User: The target is a heavy-metal-associated domain-containing protein from Bacteriovoracaceae: MNKMVLVLSLIFSQSIFAAGKIDITVKGMVCSFCSQGITKKFKEEGVKDVKVDLTNHLVSLELADNQKLDNARIETILKDSGYGVEKIEIK

The starting antibody Fv is: VH: EVQLVESGGGLVQPGGSLRLSCAASGFTVSGGGMHWVRQAPGKGLEWVASIYLFWDLTSYADSVKGRFTISADTSKNTAYLQMNSLRAEDTAVYYCARSFFGALEYWGQGTLVTVSS VL: DIQMTQSPSSLSASVGDRVTITCRASQSILLGLAWYQQKPGKAPKLLIYSASSLQSGVPSRFSGSRSGTDFTLTISSLQPEDFATYYCQQSWSERGTFGQGTKVEIK

Structure prediction before any mutation:
Amino acid sequence: MNKMVLVLSLIFSQSIFAAGKIDITVKGMVCSFCSQGITKKFKEEGVKDVKVDLTNHLVSLELADNQKLDNARIETILKDSGYGVEKIEIK
Amino acid sequence: EVQLVESGGGLVQPGGSLRLSCAASGFTVSGGGMHWVRQAPGKGLEWVASIYLFWDLTSYADSVKGRFTISADTSKNTAYLQMNSLRAEDTAVYYCARSFFGALEYWGQGTLVTVSS
Amino acid sequence: DIQMTQSPSSLSASVGDRVTITCRASQSILLGLAWYQQKPGKAPKLLIYSASSLQSGVPSRFSGSRSGTDFTLTISSLQPEDFATYYCQQSWSERGTFGQGTKVEIK
């Protein structure tokens, strides 16, 4: 019984160590200055890194360890910035 | 339903001041961008000012910079344009607009400002 | 500021005609362009955003396209309600400048 609990704990611990990556395809992100505003807001959420690709309308987030950032929160940040979400891909 | 209602236009003498209001419903002014666009009689559209509260960003046309101030009050869900040192060339219909997807999707009806002695 | 050079300033057309209006940006603005329709005494109405995306509720006879810094609004078959003034606006910079407008008149 104790050995099975220890094995499950180790398995879950290894899964928890993976840093999350999220790719967001954004609707209406067509301004030179919107990358700065979007980057600022995701950095305020505590993400480790933000990349904005205005050509492909893509926001790439690298989450901090143990950070959670669900799709509803991502959609709220982008809606409050004046943009839509076409697709969210968790990597 | 999104609505924008401008108020505060009227007749004012050169050098005077007016404050335009844009009451918003159907969205919060703290998100996206709020804009003022004017149109002088018989002329085209001229962008005047923008505010992105969420980003702490304001911008102004050169023709109004230093004289006009855009602001917003989230508790009243209202954007404002404070117009000081008014000139005859400021005579126009002033539209409030809300941007979404990088474009002015929603517009108010406009409020007329006439600057004349 | 980014200059938006719109042409023609006016045109005359008949119902059923194909109408083309152009707007040229003074620098690259990628897809940061919108088209608006305005009728006398009315606020402008958004037609096209992001250069080619049709706004909800706008008839499919309206379309937008881009080639480099040249942008085109096309009305495939002009209708009586389409006689209006049309404006482009760049939204690439925070100083969203308009073209001077194109008045579409009945021939």

Where do they meet?

Model: All structures and rankings here are computed, and none has been checked by experiment. Numbering is sequential along each chain; antibody residues are marked heavy or light, and unmarked ones are the target's.

Heavy CDR-H2 lies against the helical stretches around Phe33 to Lys41 and Ile77 to Ser81. Heavy CDR-H3 covers Lys27, Gly28 and Gly82 to Gly84, while light CDR-L3 meets Val30 to Phe33 and Leu54.

User: What does heavy Phe101Leu do?

Model: It ranks level with the parent, which stays. Leucine keeps the ring's contacts with Lys27 and Tyr83 and the backbone hydrogen bond to Gly82, giving up Gly28 and Gly84. A branched hydrophobic side chain seems sufficient here.

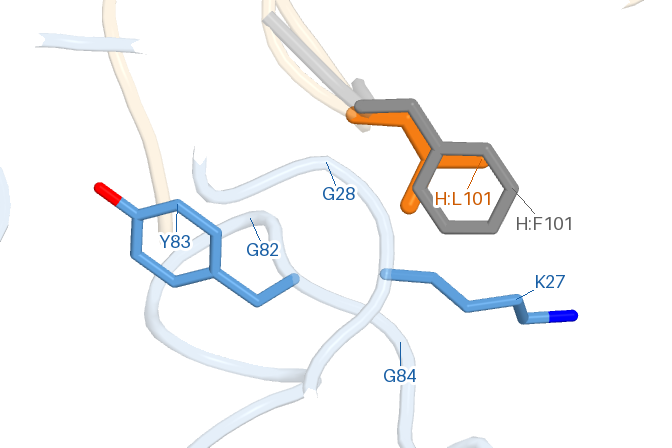
Heavy Phe101Leu near Lys27, Gly82 and Tyr83, with the old side chain gray, the new one orange and target residues blue. In every panel, a dashed line is a polar contact in that particular model; the text counts only contacts that most of the models share.

User: And heavy Phe54Tyr/Phe100Pro?

Model: The candidate ranks lower. Heavy Phe54 lay against Lys41, Ile77, Asp80 and Ser81; tyrosine retains only Lys41. Proline loses heavy Phe100's packing against Gly82 and Tyr83, and hydrogen bonds to Lys41, Asp80 and Ser81 disappear. Either change could be responsible.

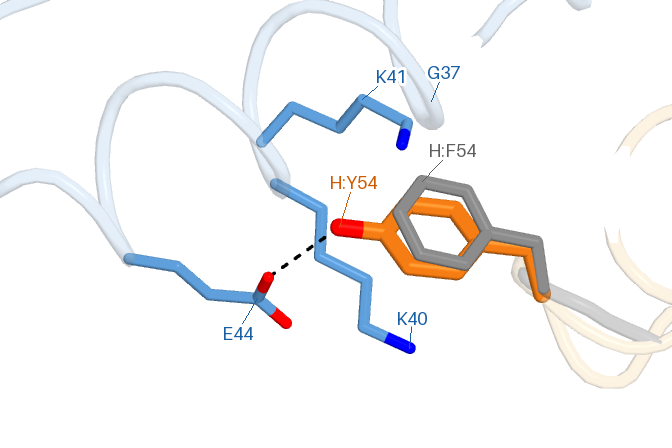
Heavy Phe54Tyr near Lys40, Lys41 and Glu44, with the old binder laid onto the new pose.

User: How about heavy Phe101Thr/light Ser93Ile?

Model: It scores far below the parent. Threonine replaces the ring beside Lys27 and Tyr83, and isoleucine replaces a serine that grazed Ser32 and Phe33. No reliable pose emerges, so contacts cannot explain the drop.

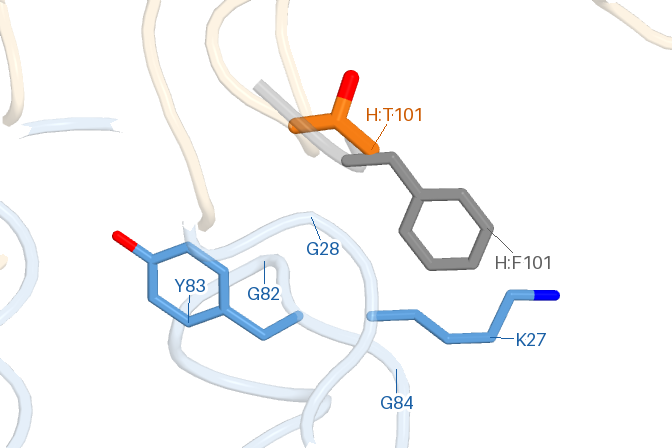
Heavy Phe101Thr with Lys27, Gly28 and Tyr83.

User: What about light Trp92Met?

Model: The modelled interface deteriorates. Tryptophan spreads over Val30, Cys31, Ser32 and Leu54, whereas methionine keeps just a backbone hydrogen bond to Ser32. A slender chain probably cannot cover this patch as the broad ring does.

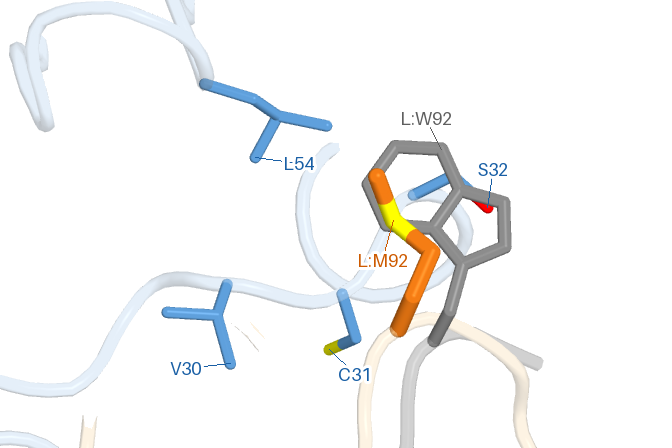
Light Trp92Met with Val30, Cys31, Ser32 and Leu54.

User: And heavy Phe101Thr alone?

Model: The predicted effect is negative. Threonine only brushes Gly28 and Gly82, losing the packing on Lys27 and Tyr83 and the backbone bond. It is probably too short and polar. The drop is smaller than before, suggesting light Ser93Ile added harm.

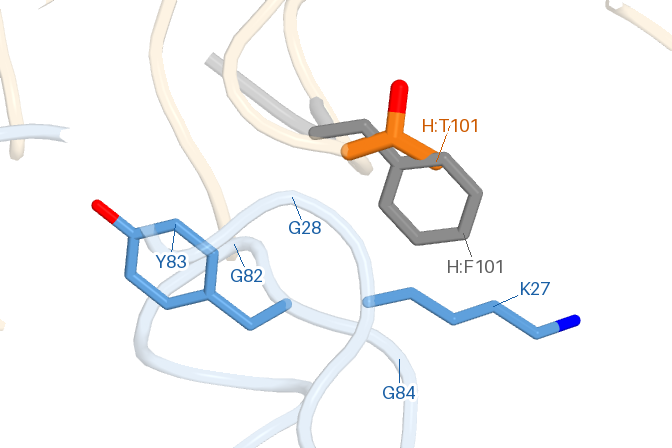
Heavy Phe101Thr with Gly28, Gly82 and Tyr83.

User: What happens with heavy Phe101Arg/light Ser91Asp?

Model: This pair ranks worse. Arginine keeps Lys27, Gly28 and the Gly82 bond but loses Tyr83 and Gly84. Aspartate, like the serine, hardly engages Cys31 and Phe33. Charge may suit neither spot, one beside a lysine and the other largely nonpolar.

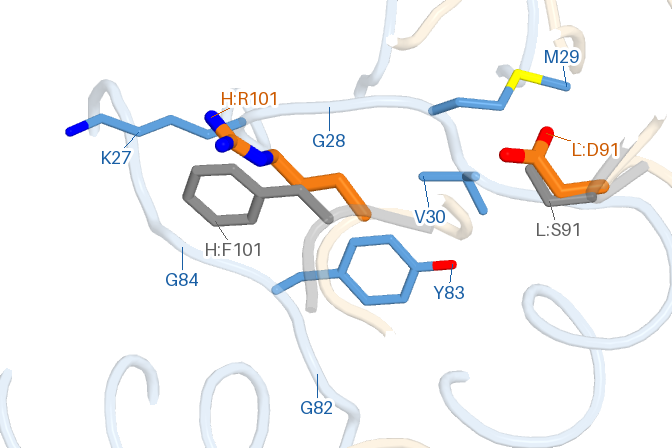
Heavy Phe101Arg/light Ser91Asp with Lys27, Val30 and Tyr83.

User: And heavy Phe54Glu/Phe101Ser?

Model: It ranks much lower, with no dependable pose. The rings that covered Ile77 and Tyr83 both give way to polar groups. Lost hydrophobic packing is a plausible cause, though their shares are unknown.

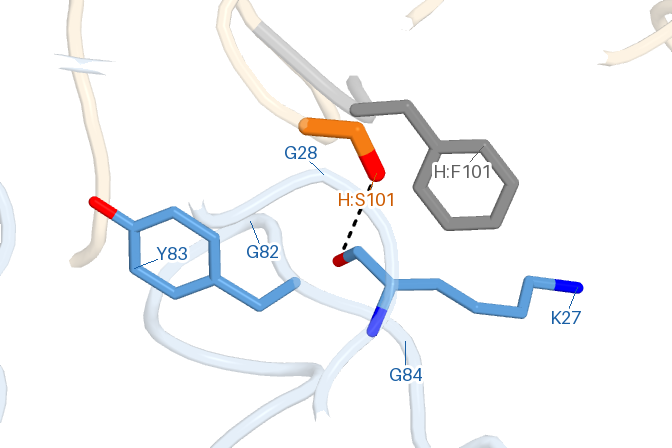
Heavy Phe101Ser with Lys27, Gly28 and Tyr83.

User: What does heavy Gly102Leu do?

Model: The predicted effect is strongly negative. Glycine sits in faint contact with Gly28 and Val30, and the leucine candidate cannot be placed confidently. Perhaps there is no room, or the loop needs glycine's flexibility.

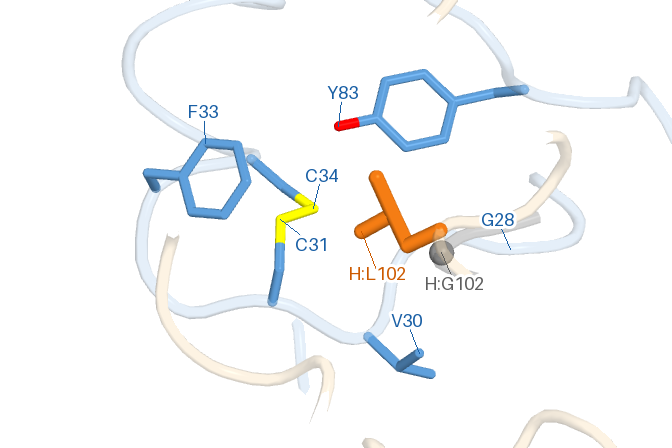
Heavy Gly102Leu with Gly28, Val30 and Tyr83.

User: How does heavy Gly32Ser/Phe54Trp fare?

Model: It scores below the parent. Heavy Gly32, in CDR-H1, bonds to Asp80's backbone, and heavy Phe54 rests against the same residue. Enlarging both might crowd that helix, but the new pose is too uncertain to tell.

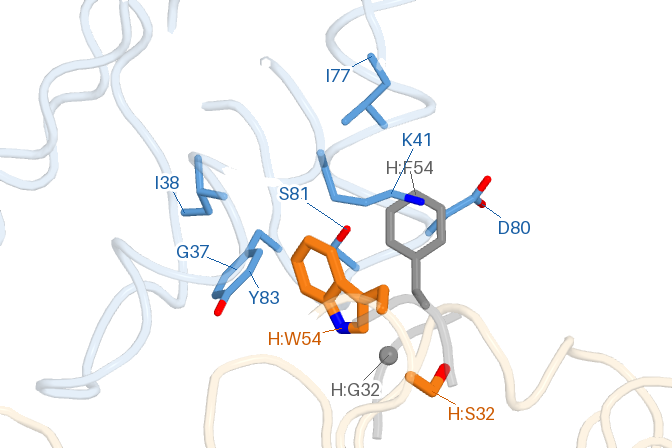
Heavy Gly32Ser/Phe54Trp with Lys41, Ile77, Asp80 and Ser81.

User: And heavy Gly32Gln?

Model: It ranks worse. Glutamine reaches Gly82 and Tyr83, but the backbone bond to Asp80 goes, as do heavy Trp55's bond to Ser81 and heavy Phe101's to Gly82. The added side chain appears to disturb a close fit.

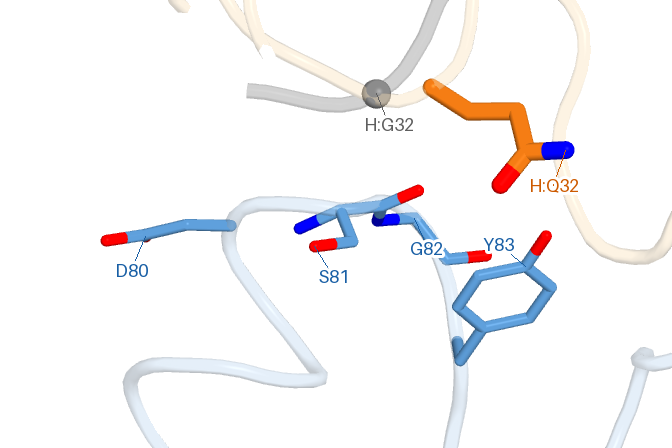
Heavy Gly32Gln with Asp80, Gly82 and Tyr83.

User: What about heavy Phe54Tyr/Phe100Trp?

Model: This candidate ranks higher and becomes the parent. Tyrosine preserves the old ring's contacts, while tryptophan keeps Gly82 and trades Tyr83 for Lys79. Heavy Asp56 loses its salt bridge to Lys40, so that pairing seems dispensable. Neither change is isolated, but the result points to proline as the earlier problem.

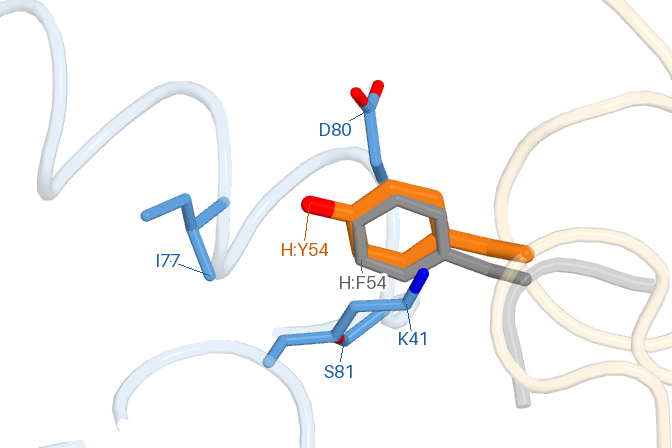
Heavy Phe54Tyr with Lys41, Ile77, Asp80 and Ser81.

User: And heavy Trp55Tyr/Trp100Asn?

Model: The modelled interface deteriorates sharply. Heavy Trp55 spanned Phe33, Cys34, Gly37, Lys41, Ser81 and Tyr83; tyrosine covers only Phe33 and Gly37, with a hydrogen bond to Tyr83. Asparagine loses Lys79 and scarcely reaches Gly82. Both smaller residues probably leave too much uncovered.

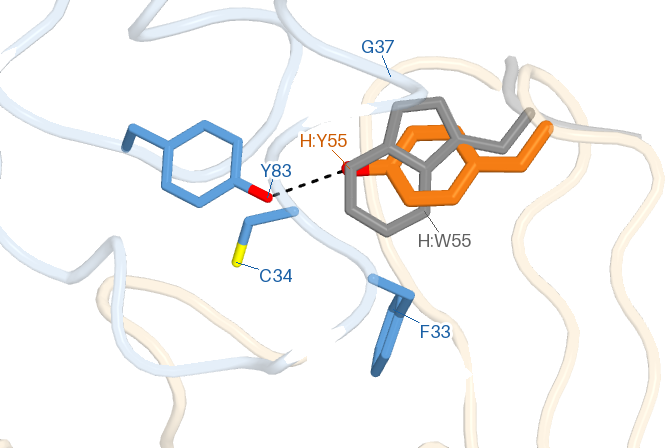
Heavy Trp55Tyr near Phe33, Gly37 and Tyr83, with the old binder laid onto the new pose.

User: How about heavy Trp100Tyr/light Ser93Pro?

Model: It ranks far worse, and its pose is unresolved. Tyrosine shrinks the ring beside Lys79 and Gly82. Proline could distort the backbone next to light Trp92, but contacts cannot settle the cause.

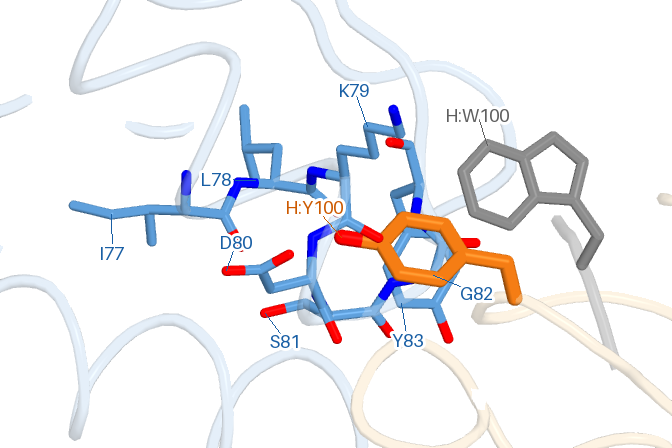
Heavy Trp100Tyr near Lys79, Gly82 and Tyr83, with the variant laid onto the parent's pose.

User: What does heavy Phe101Leu/light Ser91Tyr do?

Model: It scores above the parent and replaces it. Leucine holds Lys27, Tyr83 and the Gly82 bond. Tyrosine presses against Val30, which serine only skimmed, and heavy Trp55 gains a bond to Gly37's backbone. Since leucine alone was neutral, tyrosine is the likelier contributor, although that comparison used the earlier parent.

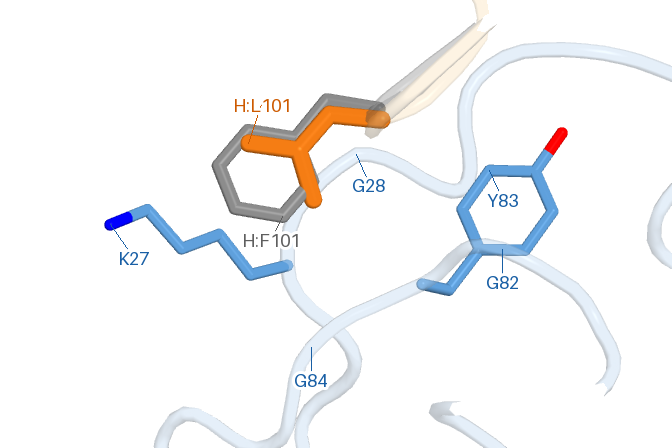
Heavy Phe101Leu with Lys27, Gly82 and Tyr83.

User: And light Leu30Phe?

Model: The modelled interface improves, and the change is carried forward. This CDR-L1 leucine had no consistent target contact, whereas phenylalanine meets Val30, Leu54 and His57. The larger ring apparently extends the hydrophobic contact beside light Trp92.

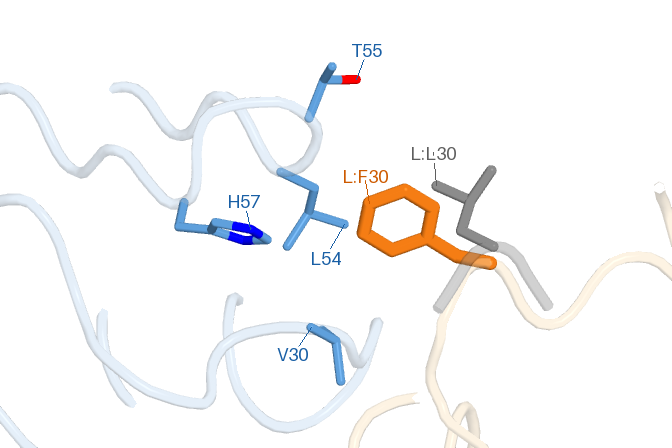
Light Leu30Phe with Val30, Leu54 and His57.

User: What about heavy Gly32Asn?

Model: It ranks far lower, so the parent stays. The backbone bond to Asp80 dwindles to a glancing contact, and light Ser50 leaves Val30. As with glutamine, a side chain seems to obstruct glycine's close approach.

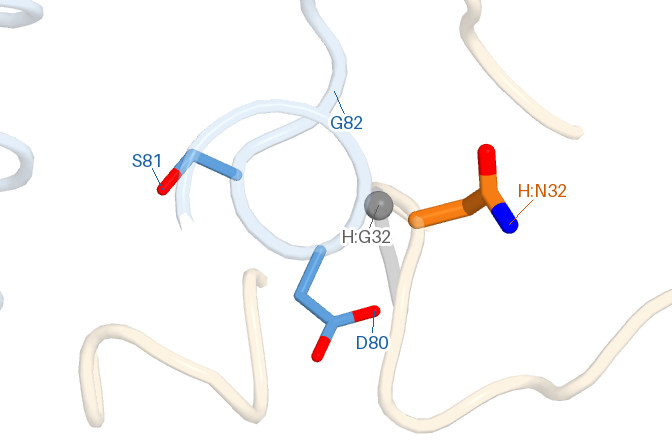
Heavy Gly32Asn with Asp80, Ser81 and Gly82.

User: Which design is best overall?

Model: The one carrying heavy Phe54Tyr/Phe100Trp/Phe101Leu and light Leu30Phe/Ser91Tyr ranks far above the start, with a confidently predicted interface: VH: EVQLVESGGGLVQPGGSLRLSCAASGFTVSGGGMHWVRQAPGKGLEWVASIYLYWDLTSYADSVKGRFTISADTSKNTAYLQMNSLRAEDTAVYYCARSWLGALEYWGQGTLVTVSS VL: DIQMTQSPSSLSASVGDRVTITCRASQSIFLGLAWYQQKPGKAPKLLIYSASSLQSGVPSRFSGSRSGTDFTLTISSLQPEDFATYYCQQYWSERGTFGQGTKVEIK

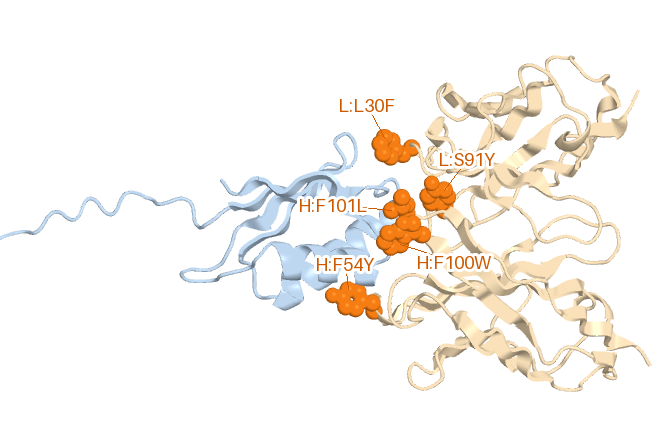
The final complex, target pale blue and binder pale orange, with changed side chains as orange spheres.

User: What does this target want from a binder?

Model: The predictions favor broad nonpolar packing around close backbone hydrogen bonds. On the heavy chain, that means tyrosine or phenylalanine at 54 against Lys41 and Ile77, tryptophan at 55 between the helices, a large ring at 100 over Gly82, and leucine or phenylalanine at 101 against Lys27 and Tyr83. On the light chain, they favor Phe30, Trp92 and probably Tyr91 around the target's Val30.

They also favor keeping glycine at heavy 32 and 102, and avoiding small polar or charged replacements for the interface rings. Proline at heavy 100 and changes at light 93 look risky too, though these appear only alongside other changes.